Shaping a nanobody for a Flavobacteriaceae zinc-ribbon protein

The surface this nanobody covers is a patch of strands and adjoining loops on a zinc-ribbon domain-containing protein from Flavobacteriaceae. The binder has 112 residues, with three variable loops (CDR1, CDR2 and CDR3) set on a framework.

Target sequence: MIIYGARAVHLKSAQPKSIICPSCSTQGSSVISIYRKHAHIFWIPLFPITKNGISQCQHCKKVLEPKEMPEPIKREYINLKNDTKGPIWQFAGLGIIAALISWGIYTNIEDKKKESVYLQLPQMGDVYKYKVENGNYSTFKIVDVSQDSIFISPNEYEINKIGQVYTIDKPENYSEIVYGMSKTKVKEMYDSGEIYDIDRLE

Starting binder sequence: EVQLVESGGGLVQAGGSLRLSCVASGITDNLDLAAWYRQPPGNERDWVATILVSRRLYADSVKGRFTVSRDNAKNTLYLQMNSLEPEDTATYYCWDNLNQIWGQGTLVTVSS

Backbone model:
């Protein structure tokens, strides 16, 4: 179940001495409070909505919304509201999302730099992850290299979920039959996205 | 056009040795990936050994007994078979991966 909604944060209160409660006629008993709602998901604030407020008489406990406030009370409410700034932390959820996206972009750039080096200087034991024509995913492993070619052992298994390809990358799954591929063909497959990842163990 | 011709097959007693040759003709490139396969009587063709640029690979059943080698000047692939067993009886084929070509095969018979 996804919990989504709005939550109010108290910002500021004032108790003007000159204000008379319209219900009980007690002077100076009305407290005006300003708050700002924010949207949230799983209680994490995403963005603020608007500032709002109420007044409550401390004598008779009458609560007034801004629509219900008499002119003297409403004037004090507007002054207090305009003087009140909302907390920046109501954007915390957006900040967290931006940080996660930025971190993901950074790690992807670093991975692509490493793969460029691996592609130019292939070594025995490198594992290439690639898309099969039927829409599944598989791997092949480099077993030898010449000046112009790589020699590979393909994985005998394929899997339909890209995130689970690591489960078929087992030594016993690779074919005893070795195939040759030109380095030019390998680069074309990488540039087209058919080869989408290159792993080298350290 | 590329052709592969195997030779060196014959009859040998168990525990004996034999050396097979595979001569490639019409090749303008090196034999960077070549292999030996064998087909026992009434069975499917099985992989035996592969020679690469810097590596040699063997099936578990022949490790330590068979050695694959290559003479690039003669475009010839060799298979040295030692400590032969009756189970090694088969027609032996060479295969050139680059040209996707099989030889015609040479029969090896190991008597008990």
């Amino acid at each position: 179940m996804i919990i989504y909604g709005a939550r109010a944060v108290h910002l500021k209160s004032a108790q003007p001495k000159s204000i008379i409660c319209p219900s009980c006629s007690t002077q100076g008993s009305s407290v005006i409070s300003i708050y700002r709602k924010h949207a949230h998901i799983f209680w994490i604030p995403l963005f603020p909505i608007t500032k709002n407020g109420i007044s409550q008489c401390q004598h008779c406990k009458k609560v007034l919304e801004p629509k219900e406030m008499p002119e003297p009370i409403k004037r004090e409410y507007i002054n207090l509201k305009n003087d009140t700034k909302g907390p920046i932390w109501q954007f915390a959820g957006l900040g967290i999302i931006a940080a996660l996206i930025s971190w993901g972009i950074y790690t992807n750039i670093e991975d692509k730099k490493k793969e460029s080096v691996y592609l130019q200087l292939p070594q025995m034991g490198d594992v290439y992850k690639y898309k099969v024509e039927n829409g599944n995913y598989s791997t092949f492993k480099i077993v030898d290299v010449s000046q112009d070619s790589i020699f590979i052992s393909p994985n005998e298994y394929e899997i339909n979920k890209i995130g689970q390809v690591y489960t078929i990358d087992k030594p016993e799954n690779y074919s005893e039959i070795v195939y040759g591929m030109s380095k030019t063909k390998v680069k074309e497959m990488y540039d087209s996205g058919e080869i989408y990842d290159i792993d080298r163990l350290e | 056009e590329v052709q592969l011709v195997e030779s060196g097959g014959g009859l040998v007693q168990a525990g004996g040795s034999l050396r097979l040759s595979c001569v490639a003709s019409g090749i303008t490139d090196n034999l960077d990936l070549a292999a030996w396969y064998r087909q026992p009587p009434g069975n499917e063709r099985d992989w035996v050994a592969t020679i690469l640029v810097s590596r040699r690979l063997y099936a578990d059943s022949v490790k330590g007994r068979f050695t694959v080698s290559r003479d690039n000047a003669k475009n010839t692939l060799y298979l040295q078979m030692n400590s032969l067993e009756p189970e090694d009886t088969a027609t032996y084929y060479c295969w050139d991966n680059l040209n996707q070509i099989w030889g015609q095969g040479t029969l090896v018979t190991v008597s008990s």

Residues are numbered sequentially along each chain, not by an antibody scheme. Every structure and every effect on binding here is computed, and none is measured. Each mutant is made from the best design so far, called the parent, and compared with it.

1. What happens to binding of the target when the binder carries methionine in place of Ala34? Result: Binding is predicted to improve. The starting design cannot be placed reliably on the target, whereas this mutant can. Yet Met34, in CDR1, makes no lasting contact with the target, so contacts do not explain the gain. The larger side chain may fill space within the nanobody and steady its loops. Met34 is carried forward.

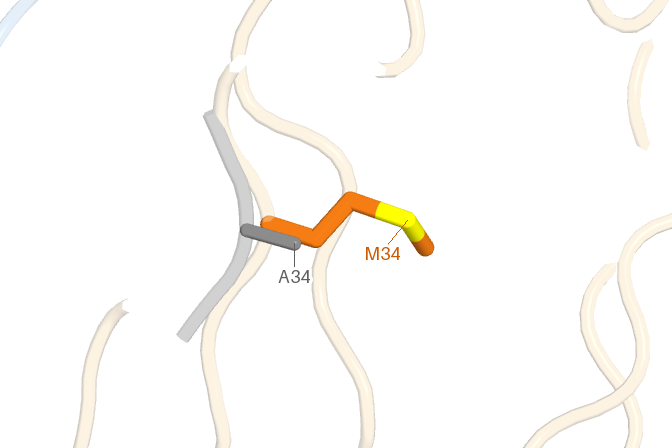
Methionine in place of Ala34, with the old side chain gray and the new one orange; target residues are blue in close-ups, but none is near enough to appear here. In every panel, a dashed line is a polar contact in that particular model; a bond that most other predictions lack is treated as absent in the text.

2. How would binding shift if the binder took on alanine in place of Ser54 and leucine in place of Arg55? Result: It is predicted to weaken sharply. In the parent's CDR2, Ser54 hydrogen-bonds to the target's Asp144 through its backbone and its side chain, while Arg55 rests against the target's Met124. The mutant finds no dependable position. Alanine has no hydroxyl to offer the carboxylate of Asp144, a plausible cost, although the leucine could also be responsible. The parent stays.

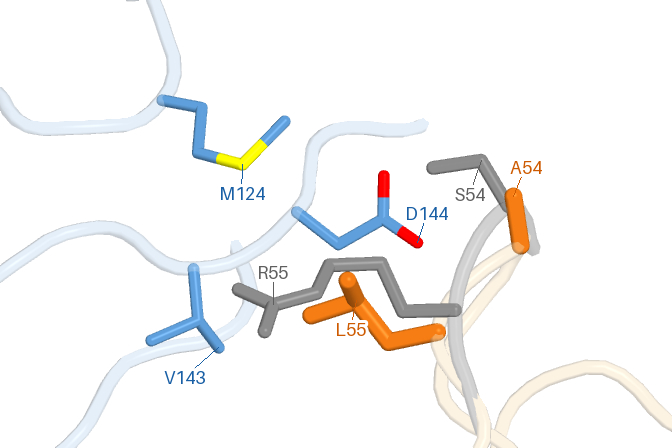
Alanine at 54 and leucine at 55, overlaid on the parent's pose beside target Met124, Val143 and Asp144.

3. True or false: a mutant with histidine in place of Leu52 and glutamate in place of Ser54 would outperform the parent. Result: False, it is expected to fall far short. The parent's Leu52 lies against the target's Asp144, Phe151 and Val178, and Ser54 bonds to Asp144. With the replacements, no convincing complex emerges. Histidine brings a polar ring to a largely hydrophobic spot, and glutamate brings a negative charge toward another. Either could do the damage, and neither is kept.

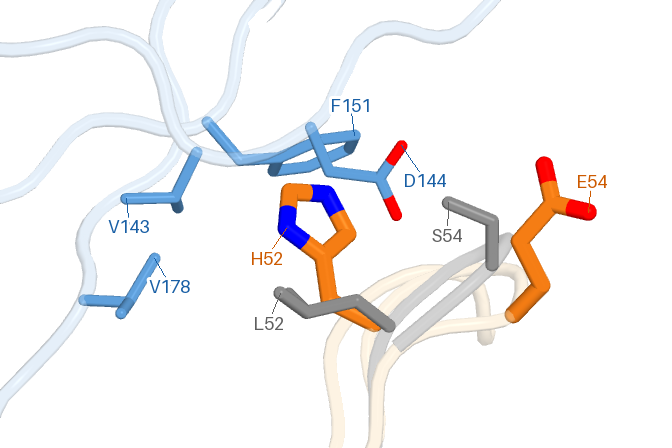
Histidine at 52 and glutamate at 54, overlaid on the parent's pose with target Val143, Asp144, Phe151 and Val178.

4. Does a binder with arginine in place of Leu57 bind more tightly than the parent? Result: No; predicted binding is weaker. Leu57, in CDR2, only grazes the target's Val178, yet with arginine there the binder's placement becomes uncertain. So light a contact does little to explain the loss, though a long, charged side chain may be hard to fit among these particular neighbours. The parent is unchanged.

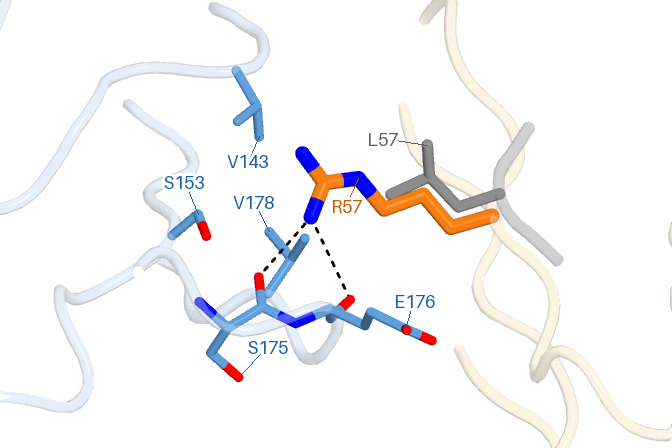
Arginine in place of Leu57, with target Val143, Ser153, Ser175, Glu176 and Val178.

5. Which direction does binding move with glutamine in place of Leu33 and methionine in place of Leu52? Result: Steeply downward, by prediction. The parent's Leu33 meets the target's Phe151, Val178 and Tyr179, and Leu52 shares Phe151 and Val178 while also touching Asp144. The mutant has no well-defined binding position. A polar amide may suit this greasy surface poorly, or flexible methionine may fit less snugly than leucine, but the effects cannot be separated. Both replacements are dropped.

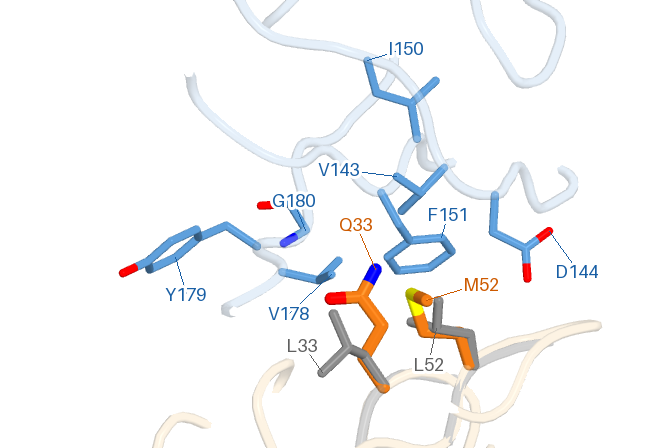
Glutamine at 33 and methionine at 52, overlaid on the parent's pose near target Asp144, Phe151, Val178 and Tyr179.

6. What happens to binding when the binder carries threonine in place of Ser54? Result: Modelled binding improves. Like serine, threonine hydrogen-bonds to the target's Asp144 through both backbone and hydroxyl. Since the contacts are the same, they do not account for the gain. Threonine's extra methyl group may restrict the side chain and help hold the hydroxyl toward the carboxylate. Thr54 joins Met34 in the parent.

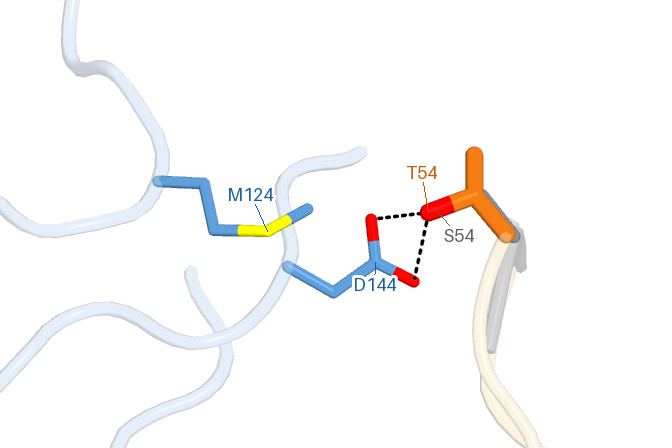
Threonine in place of Ser54, with target Met124 and Asp144.

7. How would binding shift with serine in place of Asp32, proline in place of Val53 and phenylalanine in place of Leu57? Result: It is expected to weaken greatly. In the parent, Asp32 leans on the target's Phe151 and Leu57 brushes its Val178. Val53 touches the target's Ser146 and makes a backbone hydrogen bond to Asp144. The mutant cannot be positioned with confidence. Proline lacks the backbone NH needed to donate such a bond, which makes it a suspect, though it is not tested alone. The parent stays.

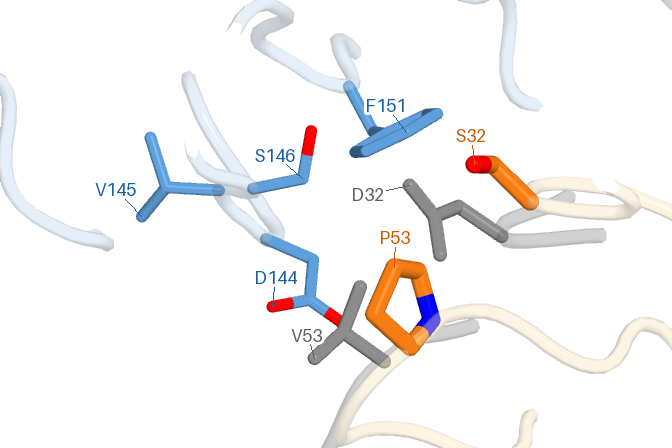
Proline at 53 and serine at 32, with target Asp144, Val145, Ser146 and Phe151.

8. True or false: with Thr54 now present, arginine in place of Leu57 would outperform the parent. Result: False, it is predicted to underperform. This time the complex is well enough defined to read. Where leucine skims the target's Val178, arginine lies against both Val178 and Glu176. More contact therefore need not mean a better design, perhaps because confining a flexible, charged group and stripping away its water costs more than it returns here. Leu57 remains.

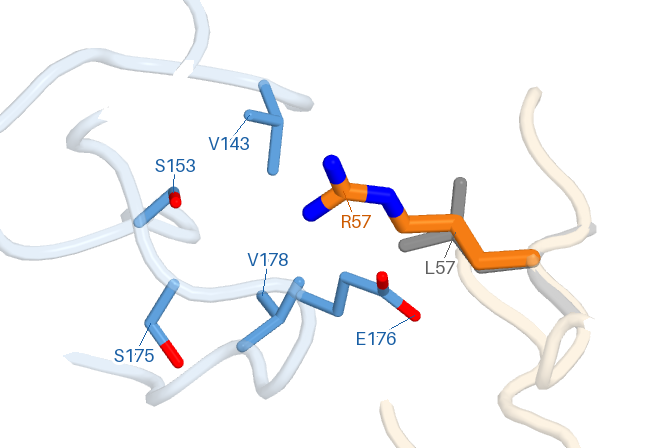
Arginine in place of Leu57, shown among target Val143, Ser153, Ser175, Glu176 and Val178.

9. Does a binder with aspartate in place of Asn30, glutamate in place of Asp32 and isoleucine in place of Leu33 bind more tightly than the parent? Result: No; computed binding is much weaker. Asn30 has no regular partner on the target, but Asp32 and Leu33 both meet its Phe151, and Leu33 also reaches Val178 and Tyr179. Although each replacement looks conservative, together they leave no trustworthy arrangement of the two proteins. Added charge, length and branching may combine to disturb CDR1. None is retained.

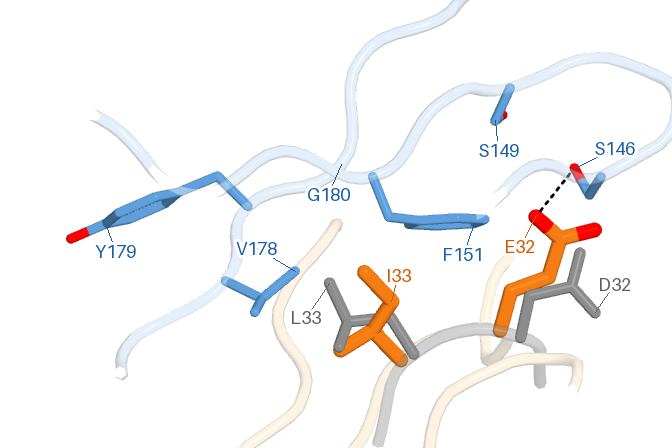
Isoleucine at 33 and glutamate at 32, with target residues including Ser146, Phe151, Val178 and Tyr179.

10. Which direction does binding move with isoleucine in place of Leu52, proline in place of Leu57 and phenylalanine in place of Asn97? Result: Far downward, in the prediction. In this parent, Leu52 presses on the target's Asp144 and Phe151, while Leu57 and the CDR3 residue Asn97 lightly touch its Val178 and Gly180, respectively. The mutant settles into no clear position. Altered branching at 52, a constrained backbone at 57 or a bulky ring at 97 could each spoil the fit. The parent stands.

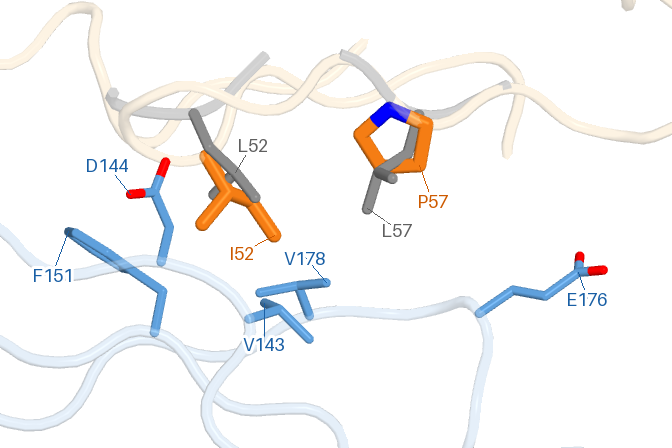
Isoleucine at 52 and proline at 57, overlaid on the parent's pose with target Asp144, Phe151, Glu176 and Val178.

11. What happens to binding when the binder carries proline in place of Thr54? Result: Predicted binding deteriorates severely. Thr54 offers its backbone NH and its hydroxyl to the target's Asp144. Proline has neither, and the mutant loses any reliable placement. As a single replacement, this is the clearest sign that position 54 matters. The lost hydrogen bonds are the likely reason, although proline's ring may also distort the loop. Thr54 stays.

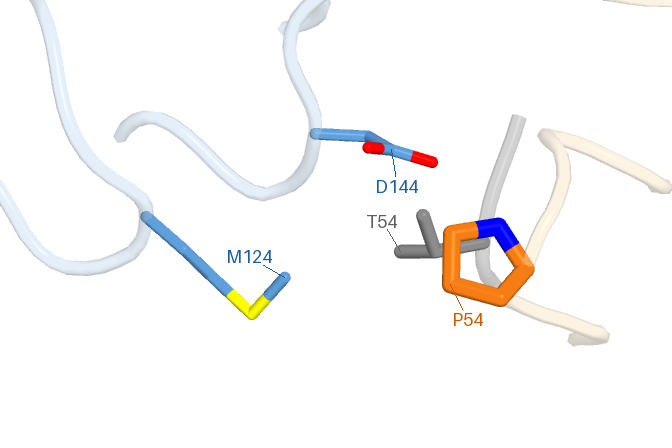
Proline in place of Thr54, overlaid on the parent's pose beside target Met124 and Asp144.

12. How would binding shift if the binder took on glycine in place of Leu33, glutamine in place of Arg55 and arginine in place of Leu57? Result: It is predicted to strengthen. Gly33 gives up leucine's broad hydrophobic contact and only skims the target's Phe151. Gln55 trades arginine's contact with the target's Met124 for a hydrogen bond to the backbone of Val143. Arg57 goes beyond leucine's light touch, lying against the target's Val143 and Val178 and bonding to the backbone of Glu176. Elsewhere, the binder's Thr54, Asn97 and Leu98 gain packing against Asp144, Tyr179 and Ser149, respectively. Arginine alone at 57 loses in mutants 4 and 8, so its company evidently matters; perhaps a smaller residue at 33 lets the binder sit differently. No single replacement can take the credit, and all three are carried forward.

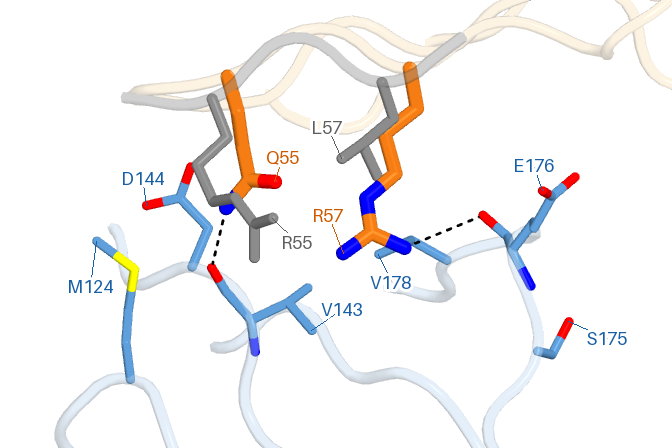
Glutamine at 55 and arginine at 57, with target residues including Met124, Val143, Glu176 and Val178.

13. True or false: a mutant with glutamate in place of Asp29, valine in place of Thr54 and tyrosine in place of Leu98 would outperform the parent. Result: False, it is expected to bind less well. Val54 keeps the backbone bond and packing with the target's Asp144 but loses the hydroxyl bond, and the binder's Val53 no longer rests on that aspartate. Leu98 fits against the target's Ser149, Phe151, Gly180 and Met181, whereas tyrosine just reaches Ser149. There are gains too: Glu29 avoids the close approach of Asp29 to the target's like-charged Asp148, Asp32 touches and bonds to the target's Ser146, and the Gln55 backbone bonds to Asp144. The losses appear to outweigh these, and the parent stays.

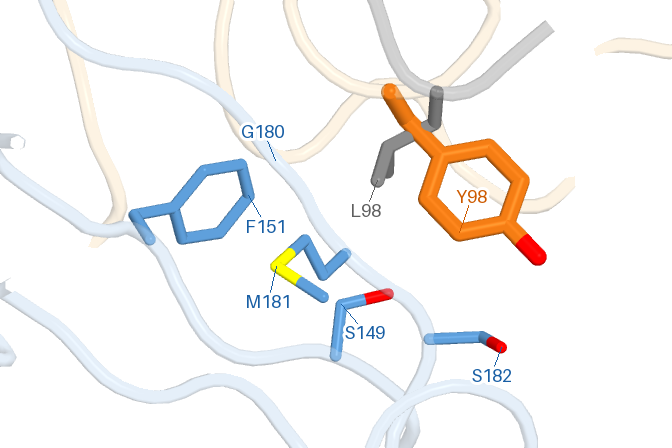
Tyrosine in place of Leu98, with target Ser149, Phe151, Gly180, Met181 and Ser182.

14. Does a binder with histidine in place of Arg57 and lysine in place of Asn97 bind more tightly than the parent? Result: No; modelled binding is far weaker. His57 keeps none of arginine's contacts with the target's Val143, Glu176 and Val178, possibly for lack of reach. Asn97 touches the target's Tyr179 and bonds to the Gly180 backbone. Lys97 instead lies against Val178, bonds to its backbone, and pairs backbone to backbone with Gly180. The binder's Trp47 and Leu98 also lose contact with Ile177 and Phe151, respectively. This suggests a wider loosening, which is not offset by the binder's Asp60 moving clear of the like-charged Glu176. Neither replacement is kept.

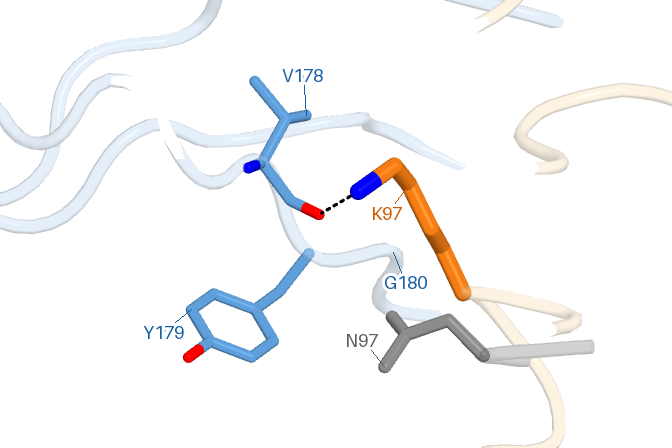
Lysine in place of Asn97, with target Val178, Tyr179 and Gly180.

15. Which direction does binding move with histidine in place of Asp29 and threonine in place of Arg56? Result: Upward, according to the prediction. Asp29 sits near the target's Asp148, and histidine removes that pairing of negative charges without forming a lasting contact of its own. Neither residue at 56 engages the target steadily, and the binder's Leu98 loses its contact with Met181. Relief of repulsion is a reasonable but unproven explanation: Thr56 arrives at the same time, and mutant 13 also removes the pairing yet loses overall. Both replacements are kept.

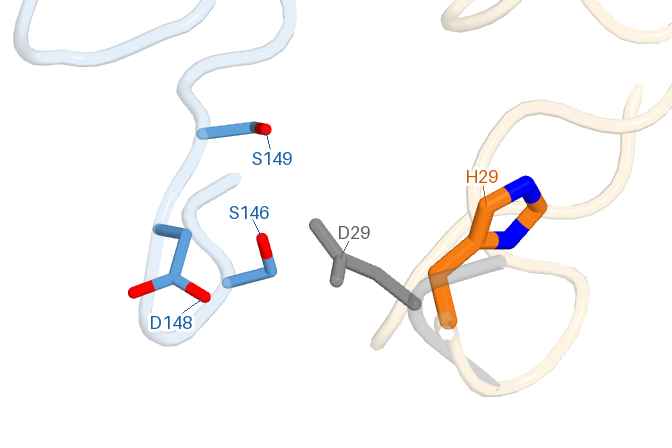
Histidine in place of Asp29, with target Ser146, Asp148 and Ser149.

Mutant 15 is the best design overall, differing from the start by His29, Gly33, Met34, Thr54, Gln55, Thr56 and Arg57. Its predicted binding is far better than the starting design's, although confidence in the modelled interface is only moderate.

Final binder sequence: EVQLVESGGGLVQAGGSLRLSCVASGITHNLDGMAWYRQPPGNERDWVATILVTQTRYADSVKGRFTVSRDNAKNTLYLQMNSLEPEDTATYYCWDNLNQIWGQGTLVTVSS

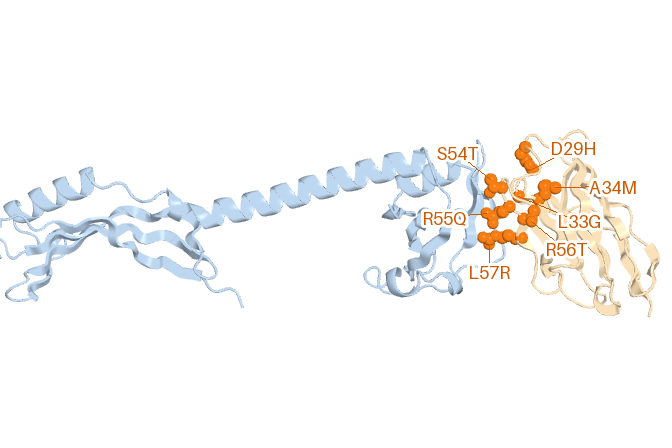
The whole final complex, with the target pale blue, the binder pale orange and the side chains that differ from the start as orange spheres.

What does this target want from a binder? The predictions favor a CDR2 built around the target's Asp144, with backbone hydrogen bonds from positions 53 and 54 and a small hydroxyl side chain at 54, preferably threonine. Beside it, they favor hydrophobic cover for the target's Phe151 from leucines at 52 and 98, with Asp32 alongside. Polar side chains that reach the target's backbone complete the arrangement: Gln55 to Val143, Arg57 to Glu176 and Asn97 to Gly180. The framework's Trp47 adds packing against the target's Glu176 and Ile177. Arginine at 57 gains over leucine only in combination with Gly33 and Gln55, and Met34 seems to help indirectly.

The predictions argue most directly against proline at 54. From mutants with several replacements, they also caution against proline at 53, losing the hydroxyl at 54, exchanging the leucines at 52 or 98, and leaving an acidic side chain close to the target's Asp148.